# An antibody Fv against a Natronococcus halobacterial output domain

The binder covered a surface of short helices and connecting loops, where aliphatic side chains, prolines and tyrosines lay among acidic and basic residues. That surface belonged to a halobacterial output domain-containing protein from Natronococcus, of which this sequence may be a single domain. All structures and binding outcomes here came from computation, and none was measured.

Target sequence: MDPKFPIRRTEKDKSATVEVVKAVATIRDIPLEELPPLYYTIDTDALDTLVETKDNIIVRFEYQGFEVRVKPDEICLKEQ

Starting Fv: VH: EVQLVESGGGLVQPGGSLRLSCAASGFTISNYAMTWVRQAPGKGLEWVSVIYPDGSTYYADSVKGRFTISRHNSKNTLFLQMNSLRAEDTAVYYCARDDRLYGMLVWGQGTTVTVSS VL: DIQMTQSPSSLSASVGDRVTITCRASQSVRYYLNWYQQKPGKAPKLLIFAADLLKTGAPSRFSGSGSGTDFTLTISSLQPEDFATYYCQQSYNPKSLTFGQGTKLEIK

Modelled complex:
Amino acid sequence: MDPKFPIRRTEKDKSATVEVVKAVATIRDIPLEELPPLYYTIDTDALDTLVETKDNIIVRFEYQGFEVRVKPDEICLKEQ
Amino acid sequence: EVQLVESGGGLVQPGGSLRLSCAASGFTISNYAMTWVRQAPGKGLEWVSVIYPDGSTYYADSVKGRFTISRHNSKNTLFLQMNSLRAEDTAVYYCARDDRLYGMLVWGQGTTVTVSS
Amino acid sequence: DIQMTQSPSSLSASVGDRVTITCRASQSVRYYLNWYQQKPGKAPKLLIFAADLLKTGAPSRFSGSGSGTDFTLTISSLQPEDFATYYCQQSYNPKSLTFGQGTKLEIK
């Protein structure tokens, strides 16, 4: 099975931060608020600003056993 | 089980001092933002102070310079040192575990501080 | 500091009513807006975080909406246990985690 989980970013009023946490919570089948805060891993304001203001950017980081790639239109999670 | 328990409240005269404690169990307090929130009798909630994992601290203007938030990591305990107490500091003081995304998800039961002559 | 203003300050309603409570921020807090319920003599409880995300275990009759400066808490059909005081609180400014003044919901 391919460990990648591409997720289209569709919530205009929500940030990449929220969508990453939601995606991981869904895959792990746990309540969203039970995940460790994402800001322990990355500056979440910087993440959100970059993907909101730039078209040709990819932000990569590790979170909760995933390699996370965030683009303006897509989040991709690869289980490690 | 995640739990917060406050203690150290009591009756104190104006100008006096108190130190509140908040014992945490089920998680490591140094990994989370920890906050104090107070509520005067019959009034709403008022944020007092926060300490972040990196050790940075912030205070409401009404207590700045008089109150000090701190933690003792090996005791897993949060503190609020309150100096130069005033009548308007009379309140129930809650500690809470905070997160910018999740809000104040875990609260203690509160401890009552009464500042009176 | 970001000032949080709730409206109304109090209201009376009957079981089964649909209720809306509003919260306005003095500047944008984006989606960093939380709602708490507090009953007399008890600590507050988180209901909603990130403007519209229901805390796990909270009743589905509660919902949140809004972004930026204007937010709404809705209770679709009041139950007897919903009579309480409700607070909004912003987490946008990590240096000042201000609350609204509260909205007291009373039985009619």

Residues were numbered sequentially along each chain, not by an antibody numbering scheme. At the start, heavy-chain CDR-H3 reached from target Val21 and the Leu32 to Pro37 stretch across to Asp45, while CDR-H1 met target Tyr40. Light-chain CDR-L1 lay near target Lys14, Ser15 and Val18, and CDR-L2 near target Lys22, Pro31 and Glu33.

## Trial 1: heavy-chain Y32R, light-chain T56H

With heavy-chain Y32R in CDR-H1 and light-chain T56H in CDR-L2, the modelled interaction got stronger. Tyr32 had rested against target Pro37, whereas Arg32 lay against target Tyr40, which also gained contacts with heavy-chain Ala33 and Pro53. His56 lost threonine's side-chain hydrogen bond to target Glu33 but kept the backbone one. Closer engagement of Tyr40 may have helped, though neither substitution was isolated. Both were carried forward.

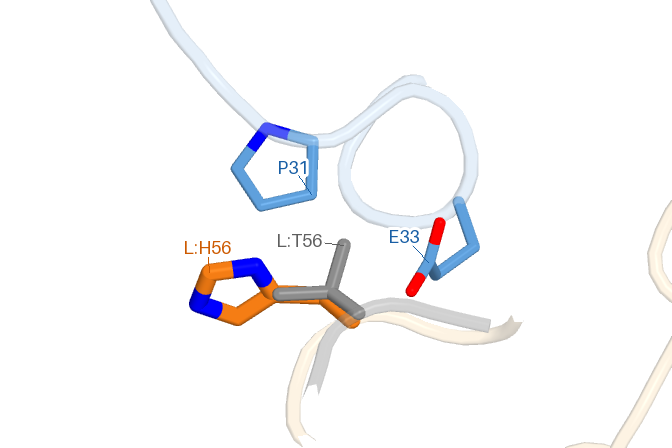
Light-chain T56H beside target Pro31 and Glu33, with the old side chain gray, the new one orange and target residues blue. These views use one predicted model apiece and draw its polar contacts as dashes; a bond that most other predictions lack is treated as absent in the text.

## Trial 2: heavy-chain N31D, D99T, Y102L, L105D

Heavy-chain N31D in CDR-H1, with D99T, Y102L and L105D in CDR-H3, scored far below the best design so far. The model could not place this variant reliably. Tyr102 had covered target Val21, Leu32 and Pro37 and hydrogen-bonded to the target backbone, which a leucine side chain cannot do. Asp105 may also have been repelled by target Glu33, which Leu105 had touched.

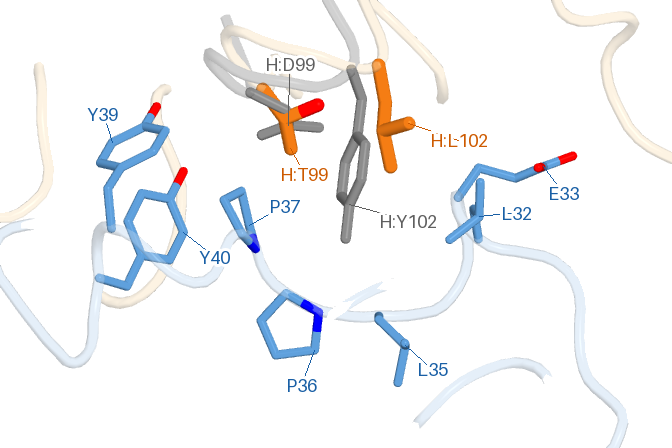
Heavy-chain Y102L and D99T with target Leu32, Glu33, Leu35, Pro37 and Tyr39.

## Trial 3: light-chain L53W

Light-chain L53W, in CDR-L2, was predicted to bind more weakly and was dropped. Leucine had only grazed target Lys22 and Leu32, and tryptophan settled against both, but light-chain Ala50 lost its backbone hydrogen bond to target Lys14. With these neighbours, the larger ring may have cost more than it added.

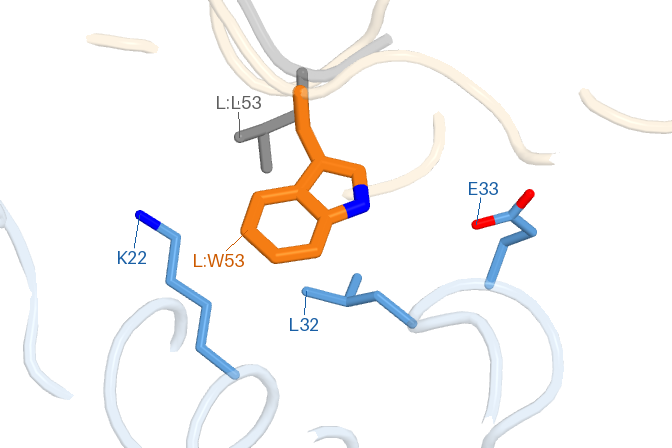
Light-chain L53W with target Lys22, Leu32 and Glu33.

## Trial 4: light-chain Y31D, Y32W, F49M, L53W

Predicted binding was stronger with light-chain Y31D and Y32W in CDR-L1, F49M in the framework and L53W in CDR-L2. The pose shifted. Asp31 stayed against target Lys14 and Val18, giving up tyrosine's hydrogen bond to target Asp48. Trp32 traded a hydrogen bond to target Asp45 for one to Ser15 and lay over Thr17 and Val18. Met49 touched target Leu32 as well as Glu33, and Trp53 now reached target Ala25.

Since L53W alone had weakened predicted binding, its fit probably depended on its neighbours, perhaps on flexible methionine replacing a rigid ring. All four substitutions were kept.

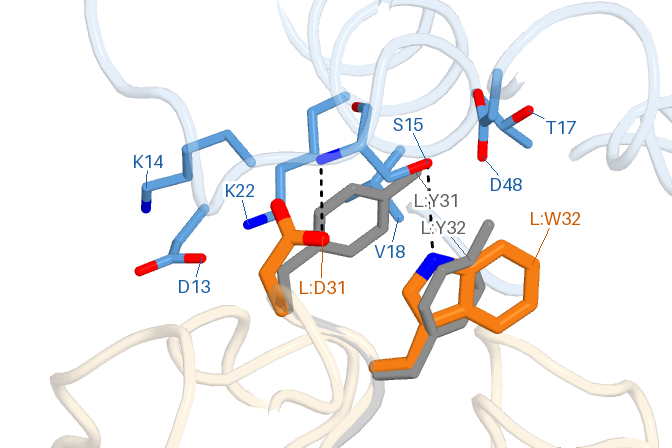
Light-chain Y31D and Y32W with target Lys14, Ser15, Thr17 and Val18, the old binder laid onto the new pose.

## Trial 5: heavy-chain R32K, L101M; light-chain S28F, H56Y

The modelled interaction got weaker with heavy-chain R32K and L101M plus light-chain S28F and H56Y, and the set was discarded. Lys32 gained a hydrogen bond to target Tyr40, while Met101 and Tyr56 kept their predecessors' contacts. In CDR-L1, Phe28 leaned against target Asp13 but could not reproduce serine's hydrogen bond, a plausible cost beside a carboxylate.

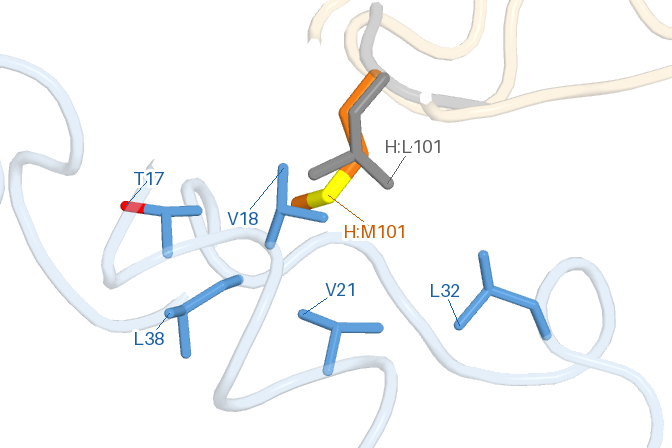
Heavy-chain L101M with target Thr17, Val18, Val21 and Leu32.

## Trial 6: heavy-chain N31G, L101F; light-chain D31N, D52E

Heavy-chain N31G and L101F with light-chain D31N and D52E scored well below the best design so far. Gly31 lost the backbone hydrogen bond to target Tyr40, while Phe101 touched the same target valines as leucine. Light-chain Asn31 exchanged contact with target Lys14 for a hydrogen bond to Glu19. In CDR-L2, Glu52 formed salt bridges with target Lys14 and Lys22, but neighbouring Ala50 lost its bond to Lys22. These mixed changes pointed to no single cause.

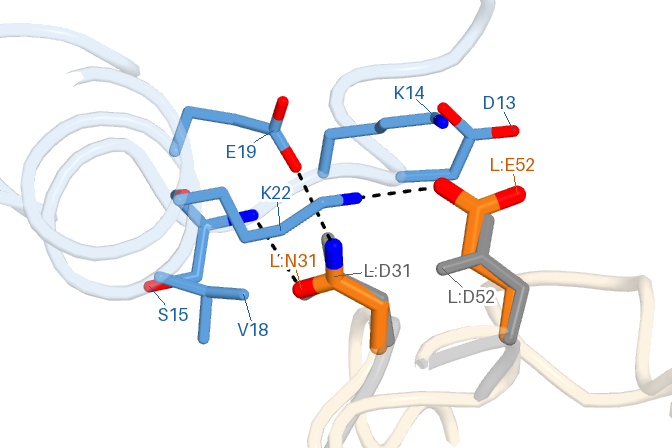
Light-chain D31N and D52E with target Lys14, Ser15, Glu19 and Lys22.

## Trial 7: heavy-chain N31D, light-chain H56T

Heavy-chain N31D with light-chain H56T left predicted binding about the same, so neither was adopted. Asp31 kept the backbone hydrogen bond to target Tyr40. Thr56 regained a side-chain bond to target Glu33 but lost contact with Pro31. Both positions seemed tolerant, perhaps because each bonded through its backbone.

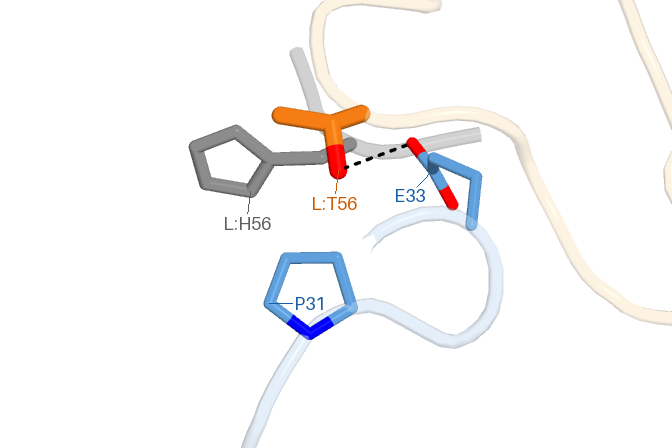
Light-chain H56T with target Pro31 and Glu33.

## Trial 8: heavy-chain A33M

With heavy-chain A33M in CDR-H1, the design was predicted to bind more tightly, and the substitution was retained. Alanine and methionine each only brushed target Tyr39, so the contacts did not explain the gain.

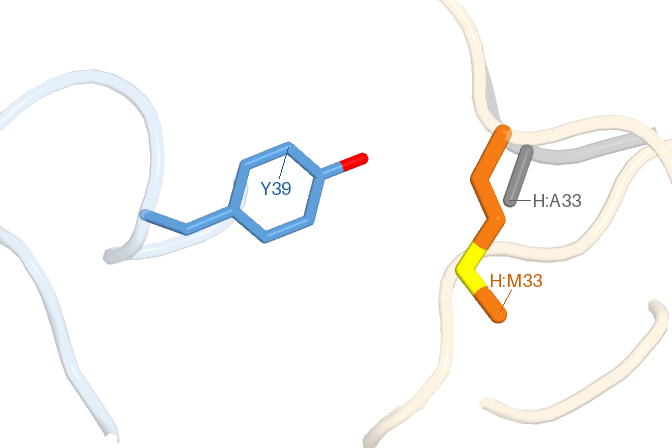
Heavy-chain A33M with target Tyr39.

## Trial 9: heavy-chain D98K, D99K, L105S; light-chain W53F

Combining heavy-chain D98K, D99K and L105S with light-chain W53F made predicted binding much weaker. No dependable pose emerged. The aspartates had made only glancing contact near target Tyr39, but reversing their charges may have disturbed CDR-H3. Ser105 and Phe53 also offered less surface than the residues that had covered target Glu33 and target Lys22, Ala25 and Leu32, respectively.

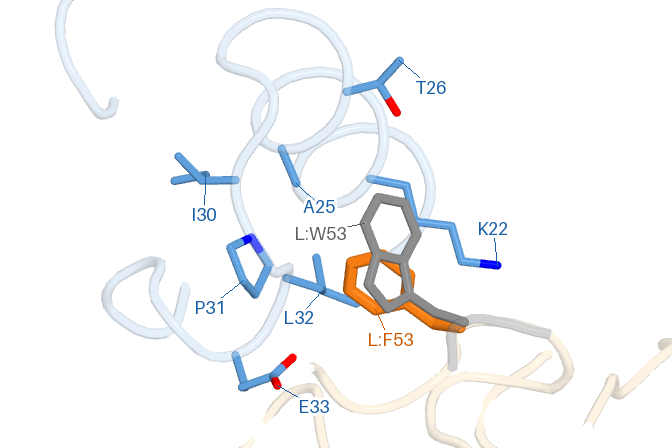
Light-chain W53F with target Lys22, Ala25 and Leu32, the variant laid onto the earlier design's pose.

## Trial 10: light-chain M49I

Light-chain M49I scored level with the best design so far, and methionine stayed. Isoleucine, similarly sized and nonpolar, met the same target residues, Leu32 and Glu33. A new contact between light-chain Trp53 and target Pro31 brought no evident benefit.

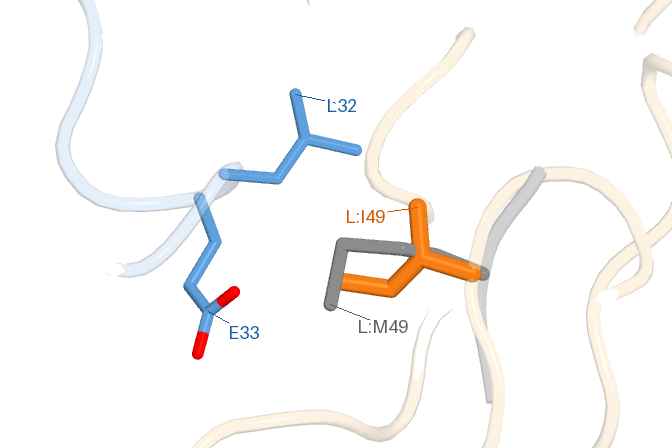
Light-chain M49I with target Leu32 and Glu33.

## Trial 11: heavy-chain L101F; light-chain D52W, W53Y, Y92H

Heavy-chain L101F with light-chain D52W, W53Y and Y92H was predicted to bind far more weakly. Phe101 touched more of the target helix, and His92 in CDR-L3 remained marginal. Trp52 gave up the salt bridge to target Lys22, Tyr53 no longer reached target Ala25, and light-chain Ser28 lost its bond to target Asp13. The added aromatic contacts apparently could not offset these losses.

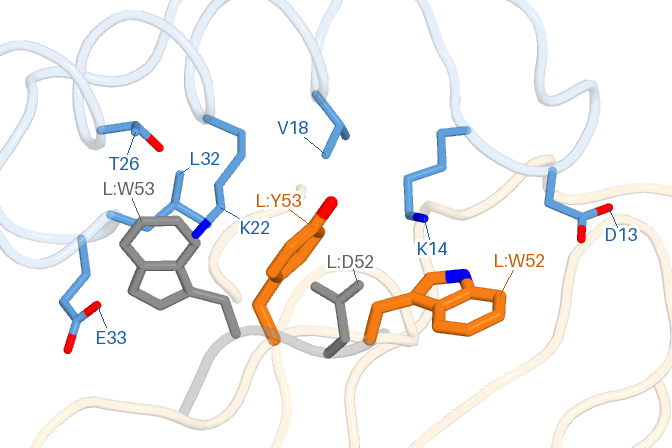
Light-chain W53Y and D52W with target Lys14, Val18, Lys22 and Leu32.

## Trial 12: heavy-chain R100N, Y102N, L105I; light-chain Y92T

The modelled interaction weakened sharply with heavy-chain R100N, Y102N and L105I plus light-chain Y92T. The salt bridge from Arg100 to target Asp45 disappeared. Asn100 instead bonded to the target backbone at Leu32 and Leu35, where Tyr102 had lain, while Asn102 only skimmed target Tyr39. Ile105 still met target Glu33, and Thr92 made no consistent contact. CDR-H3 seemed to have rearranged without replacing either its charge pair or its ring.

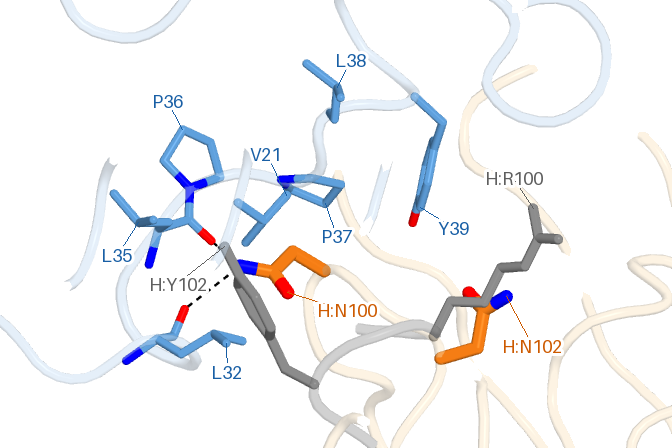
Heavy-chain R100N and Y102N with target Leu32, Leu35, Pro37 and Tyr39, the old binder laid onto the new pose.

## Trial 13: light-chain R30Y, D31S, M49V, D52Y

Light-chain R30Y, D31S, M49V and D52Y together scored far below the best design so far. The model gave no trustworthy placement. Arg30 had formed salt bridges with target Asp13 and Glu52, Asp31 had lain against target Lys14, and Asp52 had paired with target Lys22. Removing these complementary charges was a likely cause, though the shorter Val49 may have contributed.

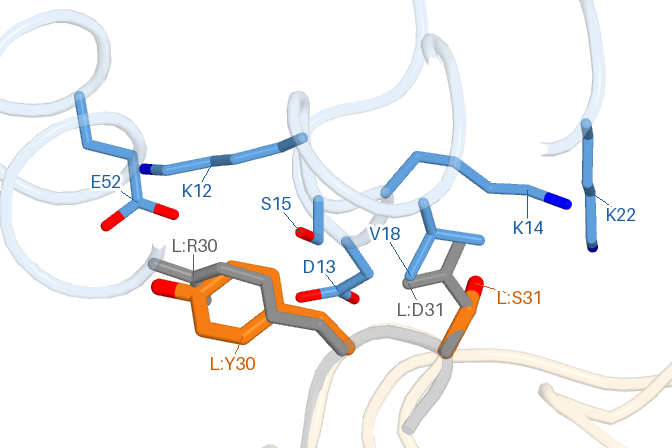
Light-chain D31S and R30Y with target Asp13, Lys14 and Glu52, the variant laid onto the earlier design's pose.

## Trial 14: heavy-chain Y102W

Predicted binding fell steeply with heavy-chain Y102W. Tryptophan kept tyrosine's contacts, added target Val21 and hydrogen-bonded to the target backbone at Leu32 and Glu33 as well as Leu35. The contacts did not account for the loss, though the larger ring may have fitted with strain.

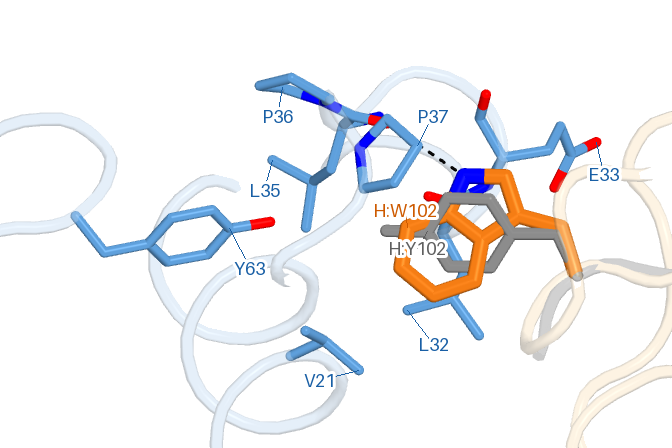
Heavy-chain Y102W with target Val21, Leu32, Glu33, Leu35 and Pro37.

## Trial 15: heavy-chain R100N

On its own, heavy-chain R100N made the modelled interaction much weaker. Short, neutral asparagine rested against target Tyr39 and lost arginine's salt bridge to target Asp45. This isolated substitution suggested that the charge pair mattered, and that its loss had contributed in trial 12.

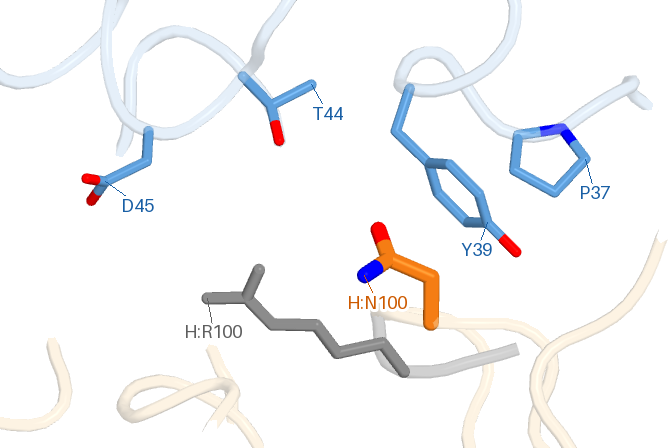
Heavy-chain R100N with target Pro37, Tyr39, Thr44 and Asp45.

## Trial 16: heavy-chain N31Q, light-chain D52G

Heavy-chain N31Q with light-chain D52G was predicted to bind more weakly and was not kept. Gln31 preserved the backbone hydrogen bond to target Tyr40, whereas Gly52 made no lasting target contact. The missing salt bridge to target Lys22 was therefore the likelier cost.

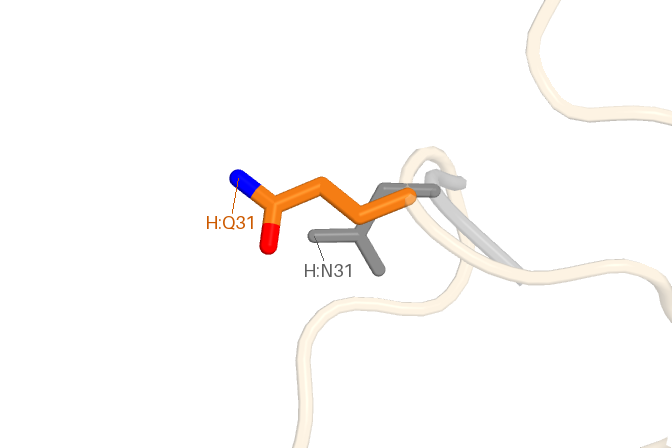
Heavy-chain N31Q, with no target residue close enough to be drawn.

## Trial 17: light-chain M49L

Light-chain M49L left predicted binding essentially unchanged, so methionine remained. Leucine touched target Leu32 and Glu33 as methionine had. Light-chain Trp53 gained contact with target Pro31, while heavy-chain Tyr102 lost its bond to the backbone of target Leu35. As with isoleucine, a similarly sized nonpolar side chain seemed sufficient.

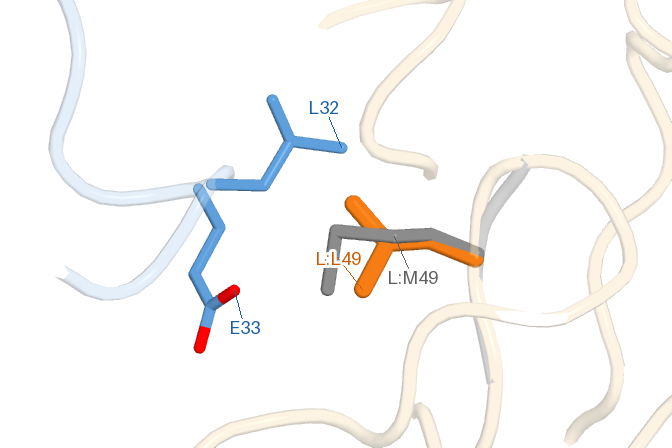
Light-chain M49L with target Leu32 and Glu33.

## The final design

The best design overall came from trial 8 and carried heavy-chain Y32R and A33M with light-chain Y31D, Y32W, F49M, L53W and T56H. It was predicted to bind much more tightly than the starting Fv, with a confidently modelled interface.

Final Fv: VH: EVQLVESGGGLVQPGGSLRLSCAASGFTISNRMMTWVRQAPGKGLEWVSVIYPDGSTYYADSVKGRFTISRHNSKNTLFLQMNSLRAEDTAVYYCARDDRLYGMLVWGQGTTVTVSS VL: DIQMTQSPSSLSASVGDRVTITCRASQSVRDWLNWYQQKPGKAPKLLIMAADWLKHGAPSRFSGSGSGTDFTLTISSLQPEDFATYYCQQSYNPKSLTFGQGTKLEIK

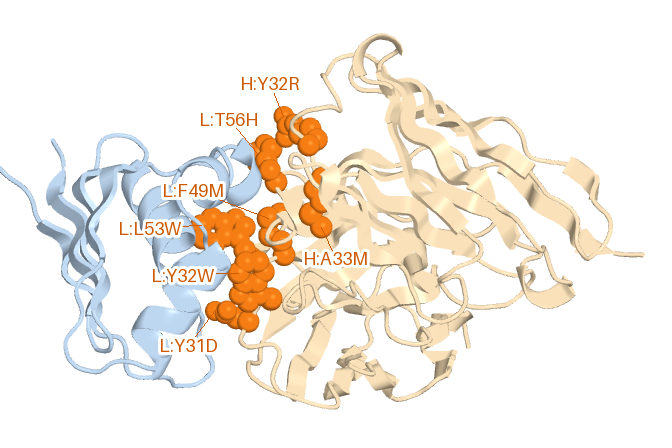
The whole final complex, with the target pale blue, the binder pale orange and side chains that differ from the start as orange spheres.

## What the predictions favored

The clearest preferences lay in heavy-chain CDR-H3: arginine at 100 to pair with target Asp45, and tyrosine at 102 against target Leu32, Glu33, Leu35 and Pro37. Asparagine at the former or tryptophan at the latter was enough to weaken predicted binding greatly. Heavy-chain Met33 was favored over alanine for unclear reasons.

On the light chain, mostly from grouped substitutions, the predictions favored complementary charges: Arg30 facing target Asp13 and Glu52, Asp31 beside target Lys14, and Asp52 facing target Lys22. They also favored Trp32 over target Thr17 and Val18, and Trp53 against target Lys22, Ala25 and Leu32, although Trp53 succeeded only alongside other changes. Light-chain position 49 accepted methionine, isoleucine or leucine.

The predictions argued against removing those charge pairs, reversing the charges in CDR-H3, or adding bulk merely to gain contacts, since a larger ring often touched more of this target while its design scored lower.